The target is the polyhydroxyalkanoic acid system protein from Bacteroidota.

Target sequence: MSTLHLDIPHQLTQEEALLRIKNLLGNLKEEQKQIISDAQEQWDGNTGNFSFTAKGFDLAGTIQVNASNVEINADLPFALSFFKGMIGSVITEKAKALLS

Starting binder sequence: DKEFKEFIKKIKDFLDQENLGEALDIFIKNGGKKFMRKLFKMYLKVMKASLDNLLIALFDFGRVLAELKKKARKIKAELDN

The predicted pose of the binder on its target:
């Protein structure tokens, strides 16, 4: 298992960044429901815990929405860690677009 | 071919993180080359995928790589006996 850590700066209010992140997660659950199952998320203020199953892999992590950045920590299953760098780059690009 | 050999080295280096590199060498020598060519084709799909198809290609590769890891672990267990 390999941990992916991302730090995405933003210029929004913390409330707006949180709203956009929550909407993204809801949309991803619907758009990717053919691949993703057992999706769960729990929020404690600006800190979210998420988990889901995709193609037999269990994925989990945290999202922390801060005043000027978003921190993402995800535990990648062994088989997916082969592409850890690519996964991180894709998530970073998408998050930067979302929070701009 | 050169690209396939480079791919095999990448997989071996990755598996060596769990001491499975010798098991991979044995697997390939004992008829596993066809399986590795299948995995290589899936790797190329990931590298060529658009963002729209990346998730499918990524998880498909990961599933077959997990199968390879299971095979390597079984061989490693036999070596340790």
């Amino acid at each position: 298992m390999s941990t992916l850590h991302l730090d995405i700066p933003h210029q929004l209010t913390q409330e707006e960044a949180l709203l956009r992140i929550k909407n993204l997660l809801g949309n991803l659950k619907e758009e990717q429901k053919q691949i993703i199952s057992d999706a769960q998320e729990q929020w404690d203020g600006n800190t979210g815990n998420f988990s889901f199953t995709a193609k037999g892999f269990d994925l989990a992590g945290t999202i922390q929405v801060n005043a000027s950045n978003v921190e993402i920590n995800a535990d990648l299953p062994f088989a997916l860690s082969f592409f850890k760098g690519m996964i991180g780059s894709v998530i970073t690009e998408k998050a930067k677009a979302l929070l701009s | 071919d050169k690209e396939f050999k480079e791919f095999i080295k990448k997989i071996k280096d990755f598996l060596d993180q769990e001491n499975l590199g010798e098991a991979l060498d044995i697997f390939i020598k004992n008829g596993g080359k066809k399986f590795m060519r299948k995995l290589f084709k899936m790797y190329l799909k990931v590298m060529k995928a658009s963002l729209d198809n990346l998730l499918i290609a990524l998880f498909d590769f990961g599933r077959v790589l997990a199968e390879l890891k299971k095979k390597a672990r079984k061989i490693k267990a036999e070596l340790d006996n």

All structures and binding outcomes described here were computed, not measured.

The first mutant of the binder combined M47->F in helix 3 with L51->P in helix 4. M47 had rested against the target's M86, while L51 had only grazed its V90 and K94. The mutant was predicted to bind far more weakly than the starting design, which remained the template for further substitutions. No reliable complex was obtained. Proline may have disrupted helix 4, although its effect could not be separated from that of the bulkier residue at 47.

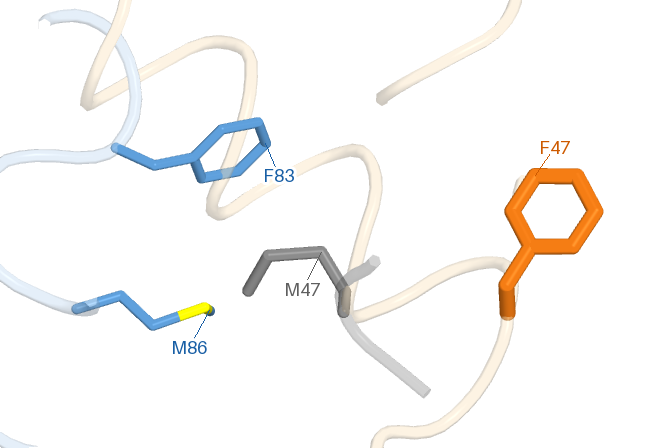
M47->F is overlaid on the template's pose near target F83 and M86, with the old side chain gray, the new one orange and target residues blue. In every panel, a dashed line is a polar contact in that particular model; the text goes by what most predictions agree on, which may be fewer bonds.

The second mutant paired L15->R in helix 1 with L55->V in helix 4. L15 had brushed target F78, and L55 had leaned on target Q32. The calculation strongly disfavored the pair and gave no dependable binding position. Valine is shorter than leucine and less suited to a helix, and arginine put a charge where a nonpolar group had been, so either could have been responsible.

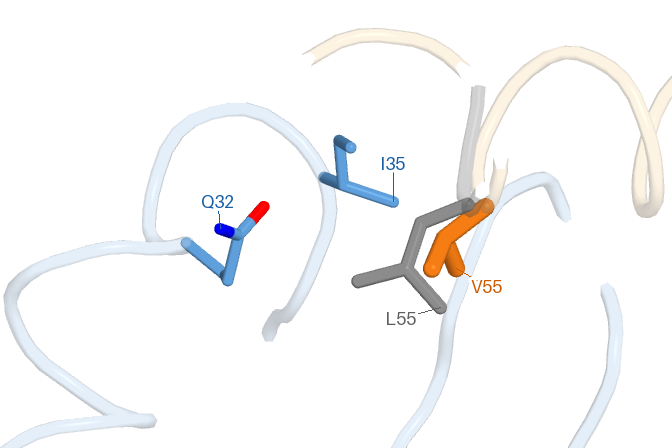
L55->V is overlaid on the template's pose beside target Q32 and I35.

Next came L65->Q, at a helix 4 leucine that had packed against target A79 and F82. This mutant was expected to be a much weaker binder. Q65 made no consistent contact with the target. Elsewhere the binder's F7 and L58 gained contacts, but its E18, L55 and F59 lost those with target F78, Q32 and L59, respectively. A polar amide probably suited this nonpolar patch poorly.

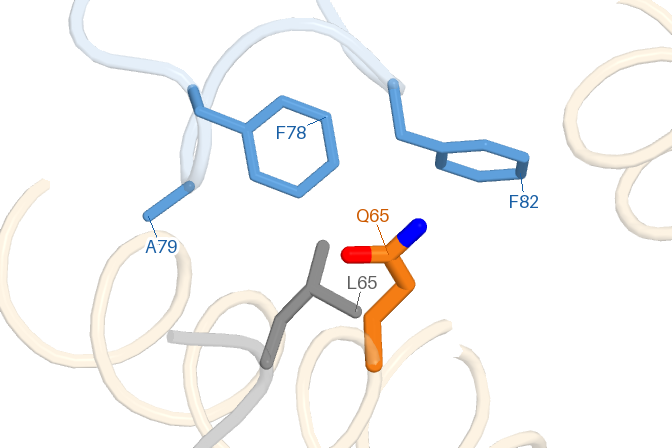
L65->Q is shown with target F78, A79 and F82.

The fourth mutant changed neighbors in helix 4, L58->I and F59->L. L58 had lain against target F83 and I87, and the F59 ring had sat among target A54, K55, F57, L59 and L80. It came out far behind in the prediction, and the binder could not be placed with confidence. Both substitutions kept the surface hydrophobic, so shape and volume probably mattered: leucine is smaller than phenylalanine, and isoleucine added no bulk to compensate.

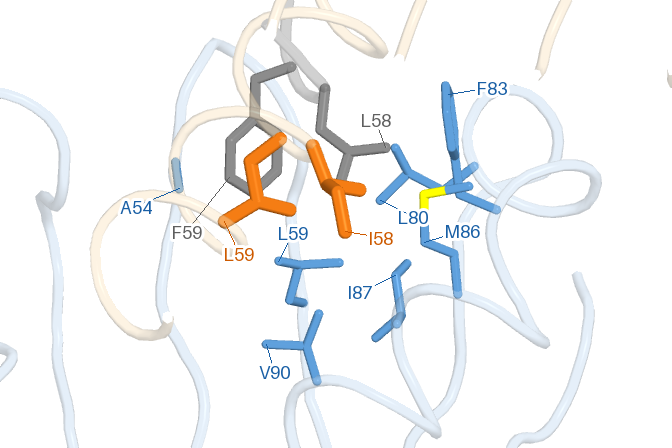
F59->L and L58->I are shown with target A54, L59, L80, F83, M86, I87 and V90.

L54->K replaced a helix 4 leucine that had made only glancing contact with target M86 and V90. The mutant was predicted to bind more tightly and became the template. K54 packed against both residues, presumably through the hydrocarbon part of its side chain, which would leave its charged tip in water. The binder's D52 also formed a salt bridge with target K94, its M47 reached target F83, and its L55 moved from target Q32 to V90. The gain may thus have reflected a better seating of the whole region.

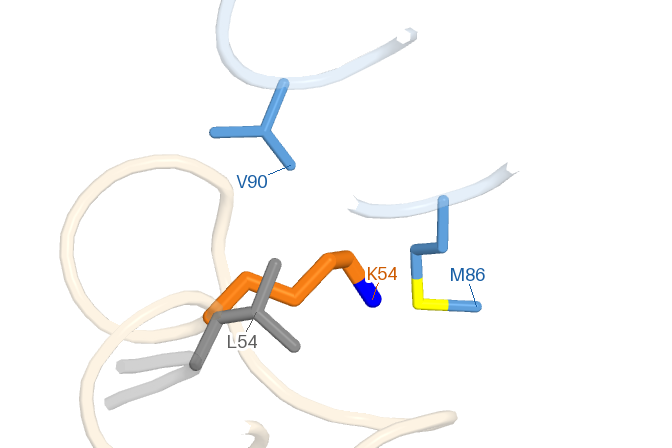
L54->K is shown with target M86 and V90.

The sixth mutant carried R63->V and A66->V, both in helix 4. R63 had held its positive charge near that of target K55, and A66 had scarcely reached target A79. The calculation favored this mutant, and both valines joined K54 in the template. V63 lightly touched target K55 and F57, while V66 packed against that same F57. Relief of charge repulsion and added nonpolar contact were both plausible reasons, but neither was tested alone.

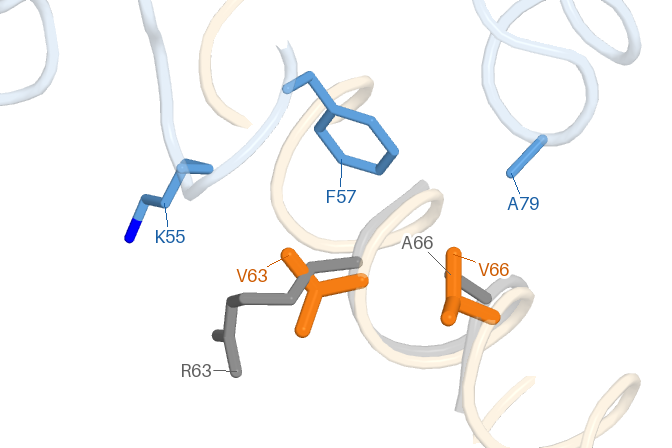
R63->V and A66->V are shown with target K55, F57 and A79.

F59->D exchanged the binder ring that lay among target A54, K55, F57, L59 and L80 for a short acidic side chain. Binding was predicted to be far worse, and no credible complex emerged. Aspartate probably left the site unfilled and brought a charge that was costly to bury, even with target K55 nearby.

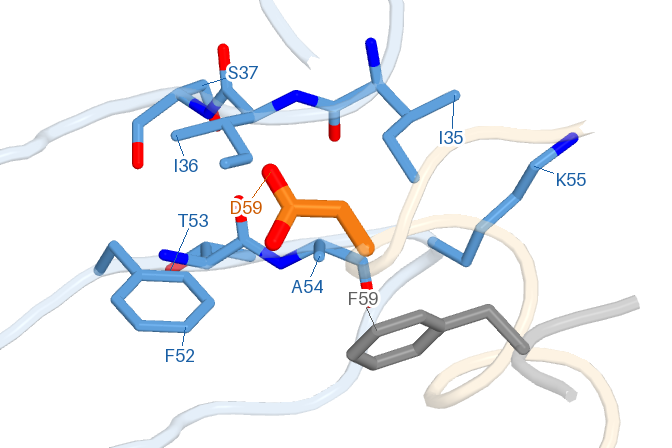
F59->D is overlaid on the template's pose with target I35, I36, S37, F52, T53, A54 and K55.

The eighth mutant combined L58->F with F59->L. In the template, L58 touched target F83 and I87, and F59 occupied its site beside target F57 and L80. Predicted binding was about the same, so the template was kept. The binder's new L59 retained target A54, K55 and L80 but lost target F57 and L59, while its F58 kept the old contacts and added target M86 and V90. The larger residue at 58 may have offset the smaller one at 59. The fourth mutant had also carried F59->L, but on an earlier template, so the difference between them could not be assigned to position 58 alone.

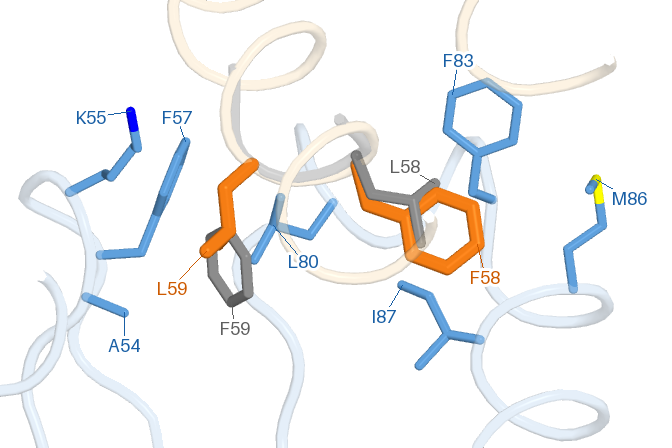
F59->L and L58->F are shown with target A54, K55, F57, L80, F83, M86 and I87.

D52->L was then tried together with F59->D. D52, in helix 4, had formed the salt bridge with target K94 while lying near the like-charged target E31, and F59 had filled its largely nonpolar site. The mutant was expected to be a far weaker binder and had no trustworthy placement. F59->D had been enough to do this alone, so the result said little about leucine at 52.

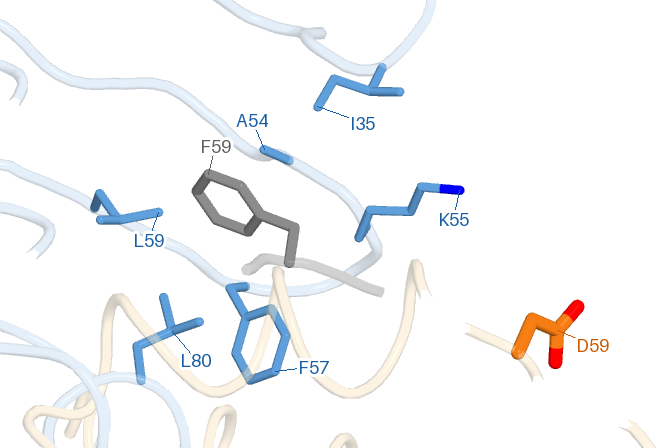
F59->D is overlaid on the template's pose with target I35, A54, K55, F57, L59 and L80.

The tenth mutant replaced two acidic residues through E18->R in helix 1 and D60->T in helix 4. E18 had rested on target F78, and D60 had formed a salt bridge with target K55. The pair came out behind in the prediction. R18 still lay against F78, but T60 hardly reached K55. Loss of the salt bridge was the likelier cause, though the charge reversal at 18 could have contributed.

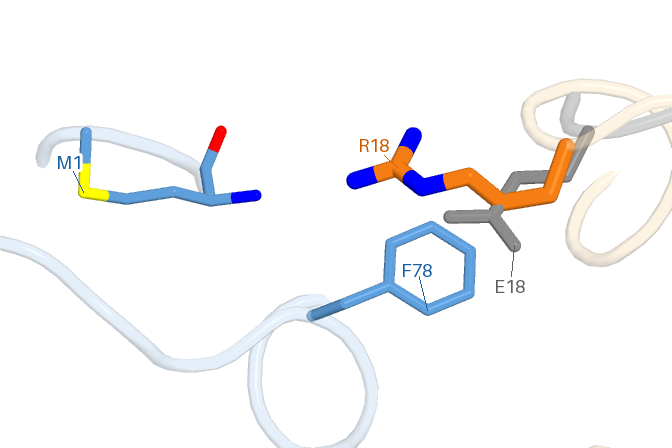
E18->R is shown with target M1 and F78.

Another mutant joined D52->Y to L58->R, replacing the partner of target K94 and the leucine that touched target F83 and I87. It was predicted to bind much more weakly, and the modelled complex was too uncertain to interpret. Arginine at 58 would have pressed a charge against a hydrophobic surface, probably adding to the cost of giving up the salt bridge.

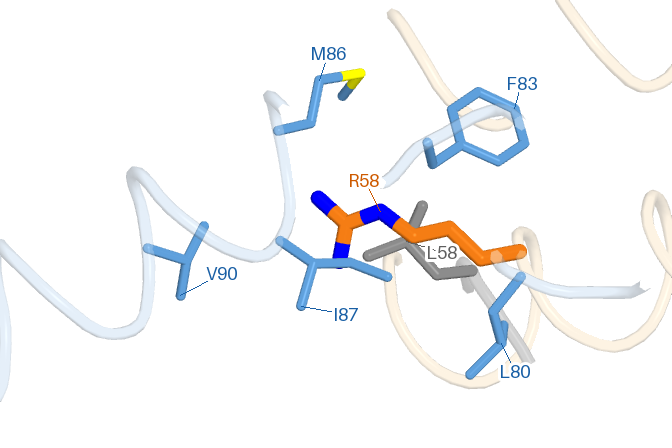
L58->R is shown with target L80, F83, M86, I87 and V90.

D52->I changed only the binder aspartate that lay near target E31 and paired with target K94. The calculation disfavored it. I52 merely brushed target Q32, and although the binder's L55, I56 and V63 found new contacts, its L51 and K54 no longer packed on target V90. The salt bridge was apparently worth more than any relief from repulsion by E31.

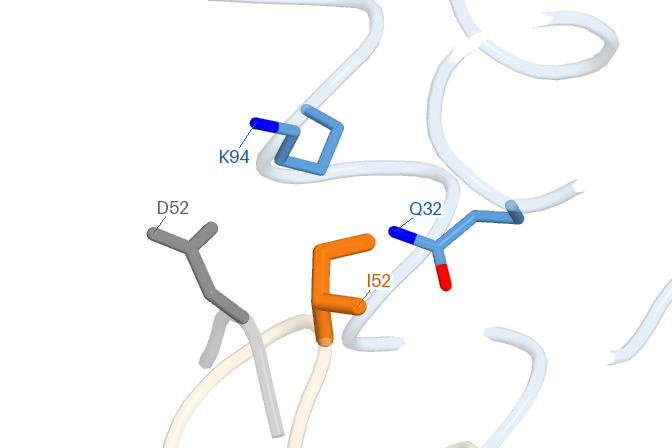
D52->I is shown with target Q32 and K94.

In helix 1, K10->A shortened a lysine that had lain against target F82. The mutant came out level with the template in the prediction and was not carried forward. A10 still touched F82, which suggested that this contact needed neither the length nor the charge of lysine.

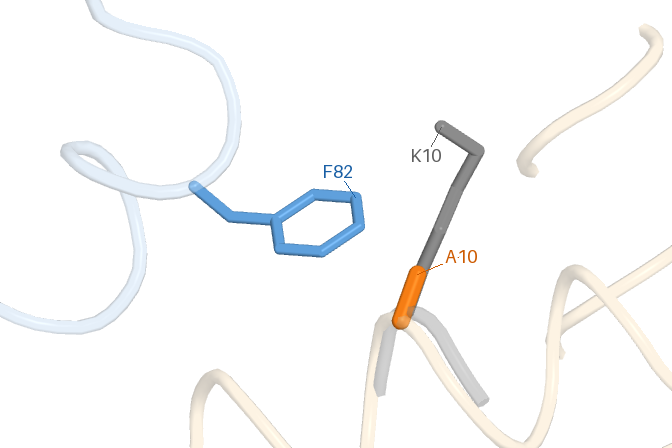
K10->A is shown with target F82.

D52->A put a small residue that favors helices in place of the acidic partner of target K94. This mutant was predicted to bind worse. A52 only skimmed target Q32, and the binder's L51 and L58 lost their contacts with target E93 and I87, respectively. Since both alanine and isoleucine fell behind here, the missing carboxylate seemed a better explanation than size or helix preference.

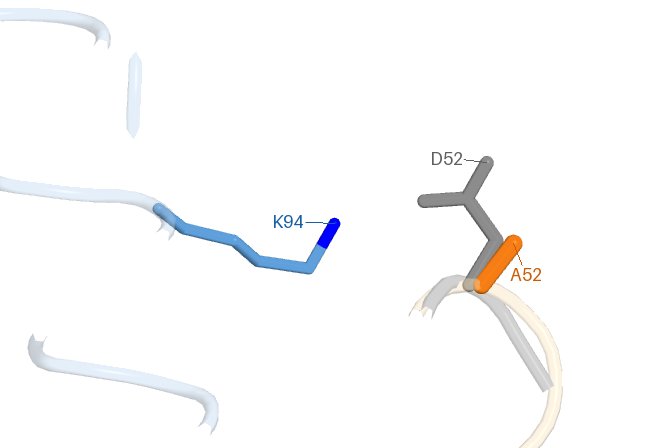
D52->A is shown with target K94.

The next mutant combined L58->I with K69->I, both in helix 4. L58 had contacted target F83 and I87, and K69 had leaned on target F78. It was expected to be a stronger binder and became the template. I58 kept its predecessor's contacts and added target M86, I69 covered target A79 as well as F78, and the binder's L55 reached target I87. Broader hydrophobic packing probably explained the gain, though neither substitution could take the credit alone. L58->I had also been part of the strongly disfavored fourth mutant, which showed how little a double mutant can say about one of its substitutions.

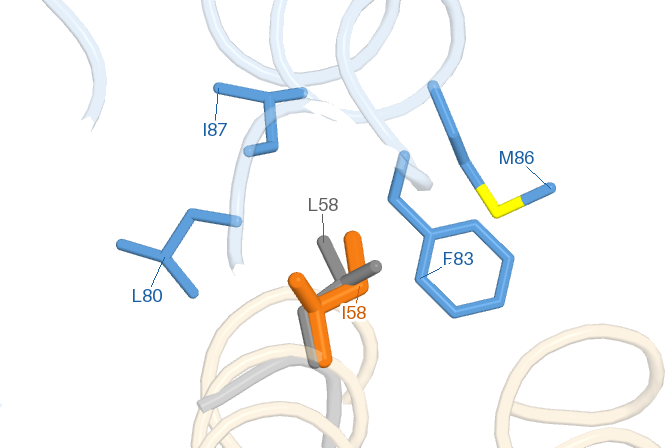
L58->I is shown with target L80, F83, M86 and I87.

V46->I in helix 3 was paired with F61->M in helix 4. V46 had touched target F83, and F61 had touched target F82 and F83. The calculation found little difference, and the template stayed. Both new residues kept the same partners, while small gains and losses occurred elsewhere. These positions seemed to tolerate other hydrophobic side chains, at least in this combination.

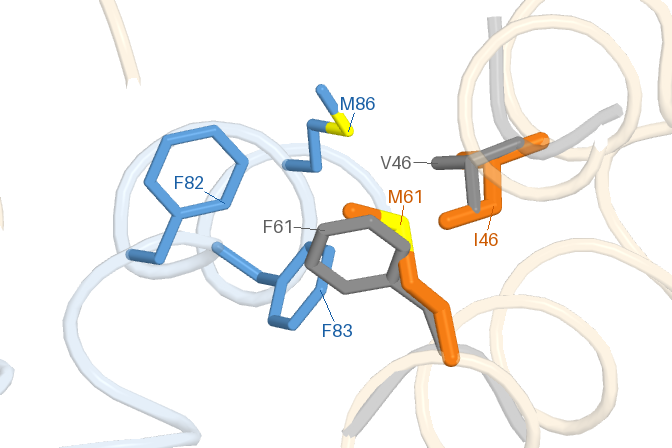
F61->M and V46->I are shown with target F82, F83 and M86.

The best design overall carried L54->K, L58->I, R63->V, A66->V and K69->I. It was predicted to bind far more tightly than the starting design, and its interface was modelled with confidence.

Final binder sequence: DKEFKEFIKKIKDFLDQENLGEALDIFIKNGGKKFMRKLFKMYLKVMKASLDNKLIAIFDFGVVLVELIKKARKIKAELDN

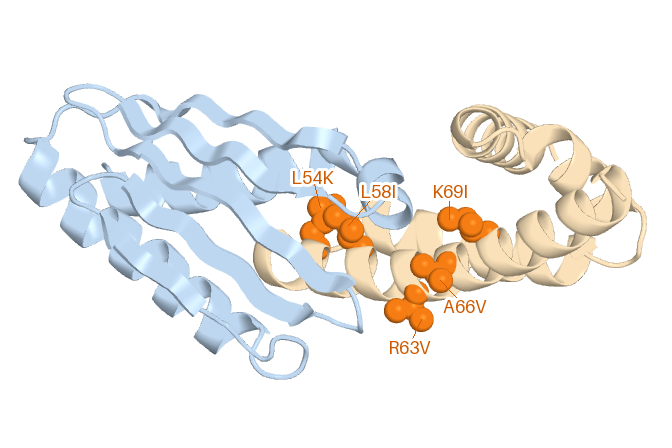
The whole final complex is shown with the target pale blue, the binder pale orange and the side chains that differ from the start as orange spheres.

Against this target, the predictions favored a broad hydrophobic face, carried mainly by the binder's helix 4 and supported by helices 1 and 3, covering the target's helical surface from F78 to V90. Binder position 59 was best served by phenylalanine, with leucine tolerated only in a mutant that also had phenylalanine at 58. Positions 58 and 65 called for nonpolar side chains, and valines at 63 and 66 and isoleucines at 58 and 69 were favored as pairs. Lysine suited position 54, while positions 10, 46 and 61 allowed some latitude.

Around that face, the predictions favored aspartates at binder positions 52 and 60, opposite target K94 and K55. They argued against giving up those salt bridges and against polar or charged residues at 58, 59 or 65. With less certainty, they also disfavored a positive charge at 63 and a proline in helix 4.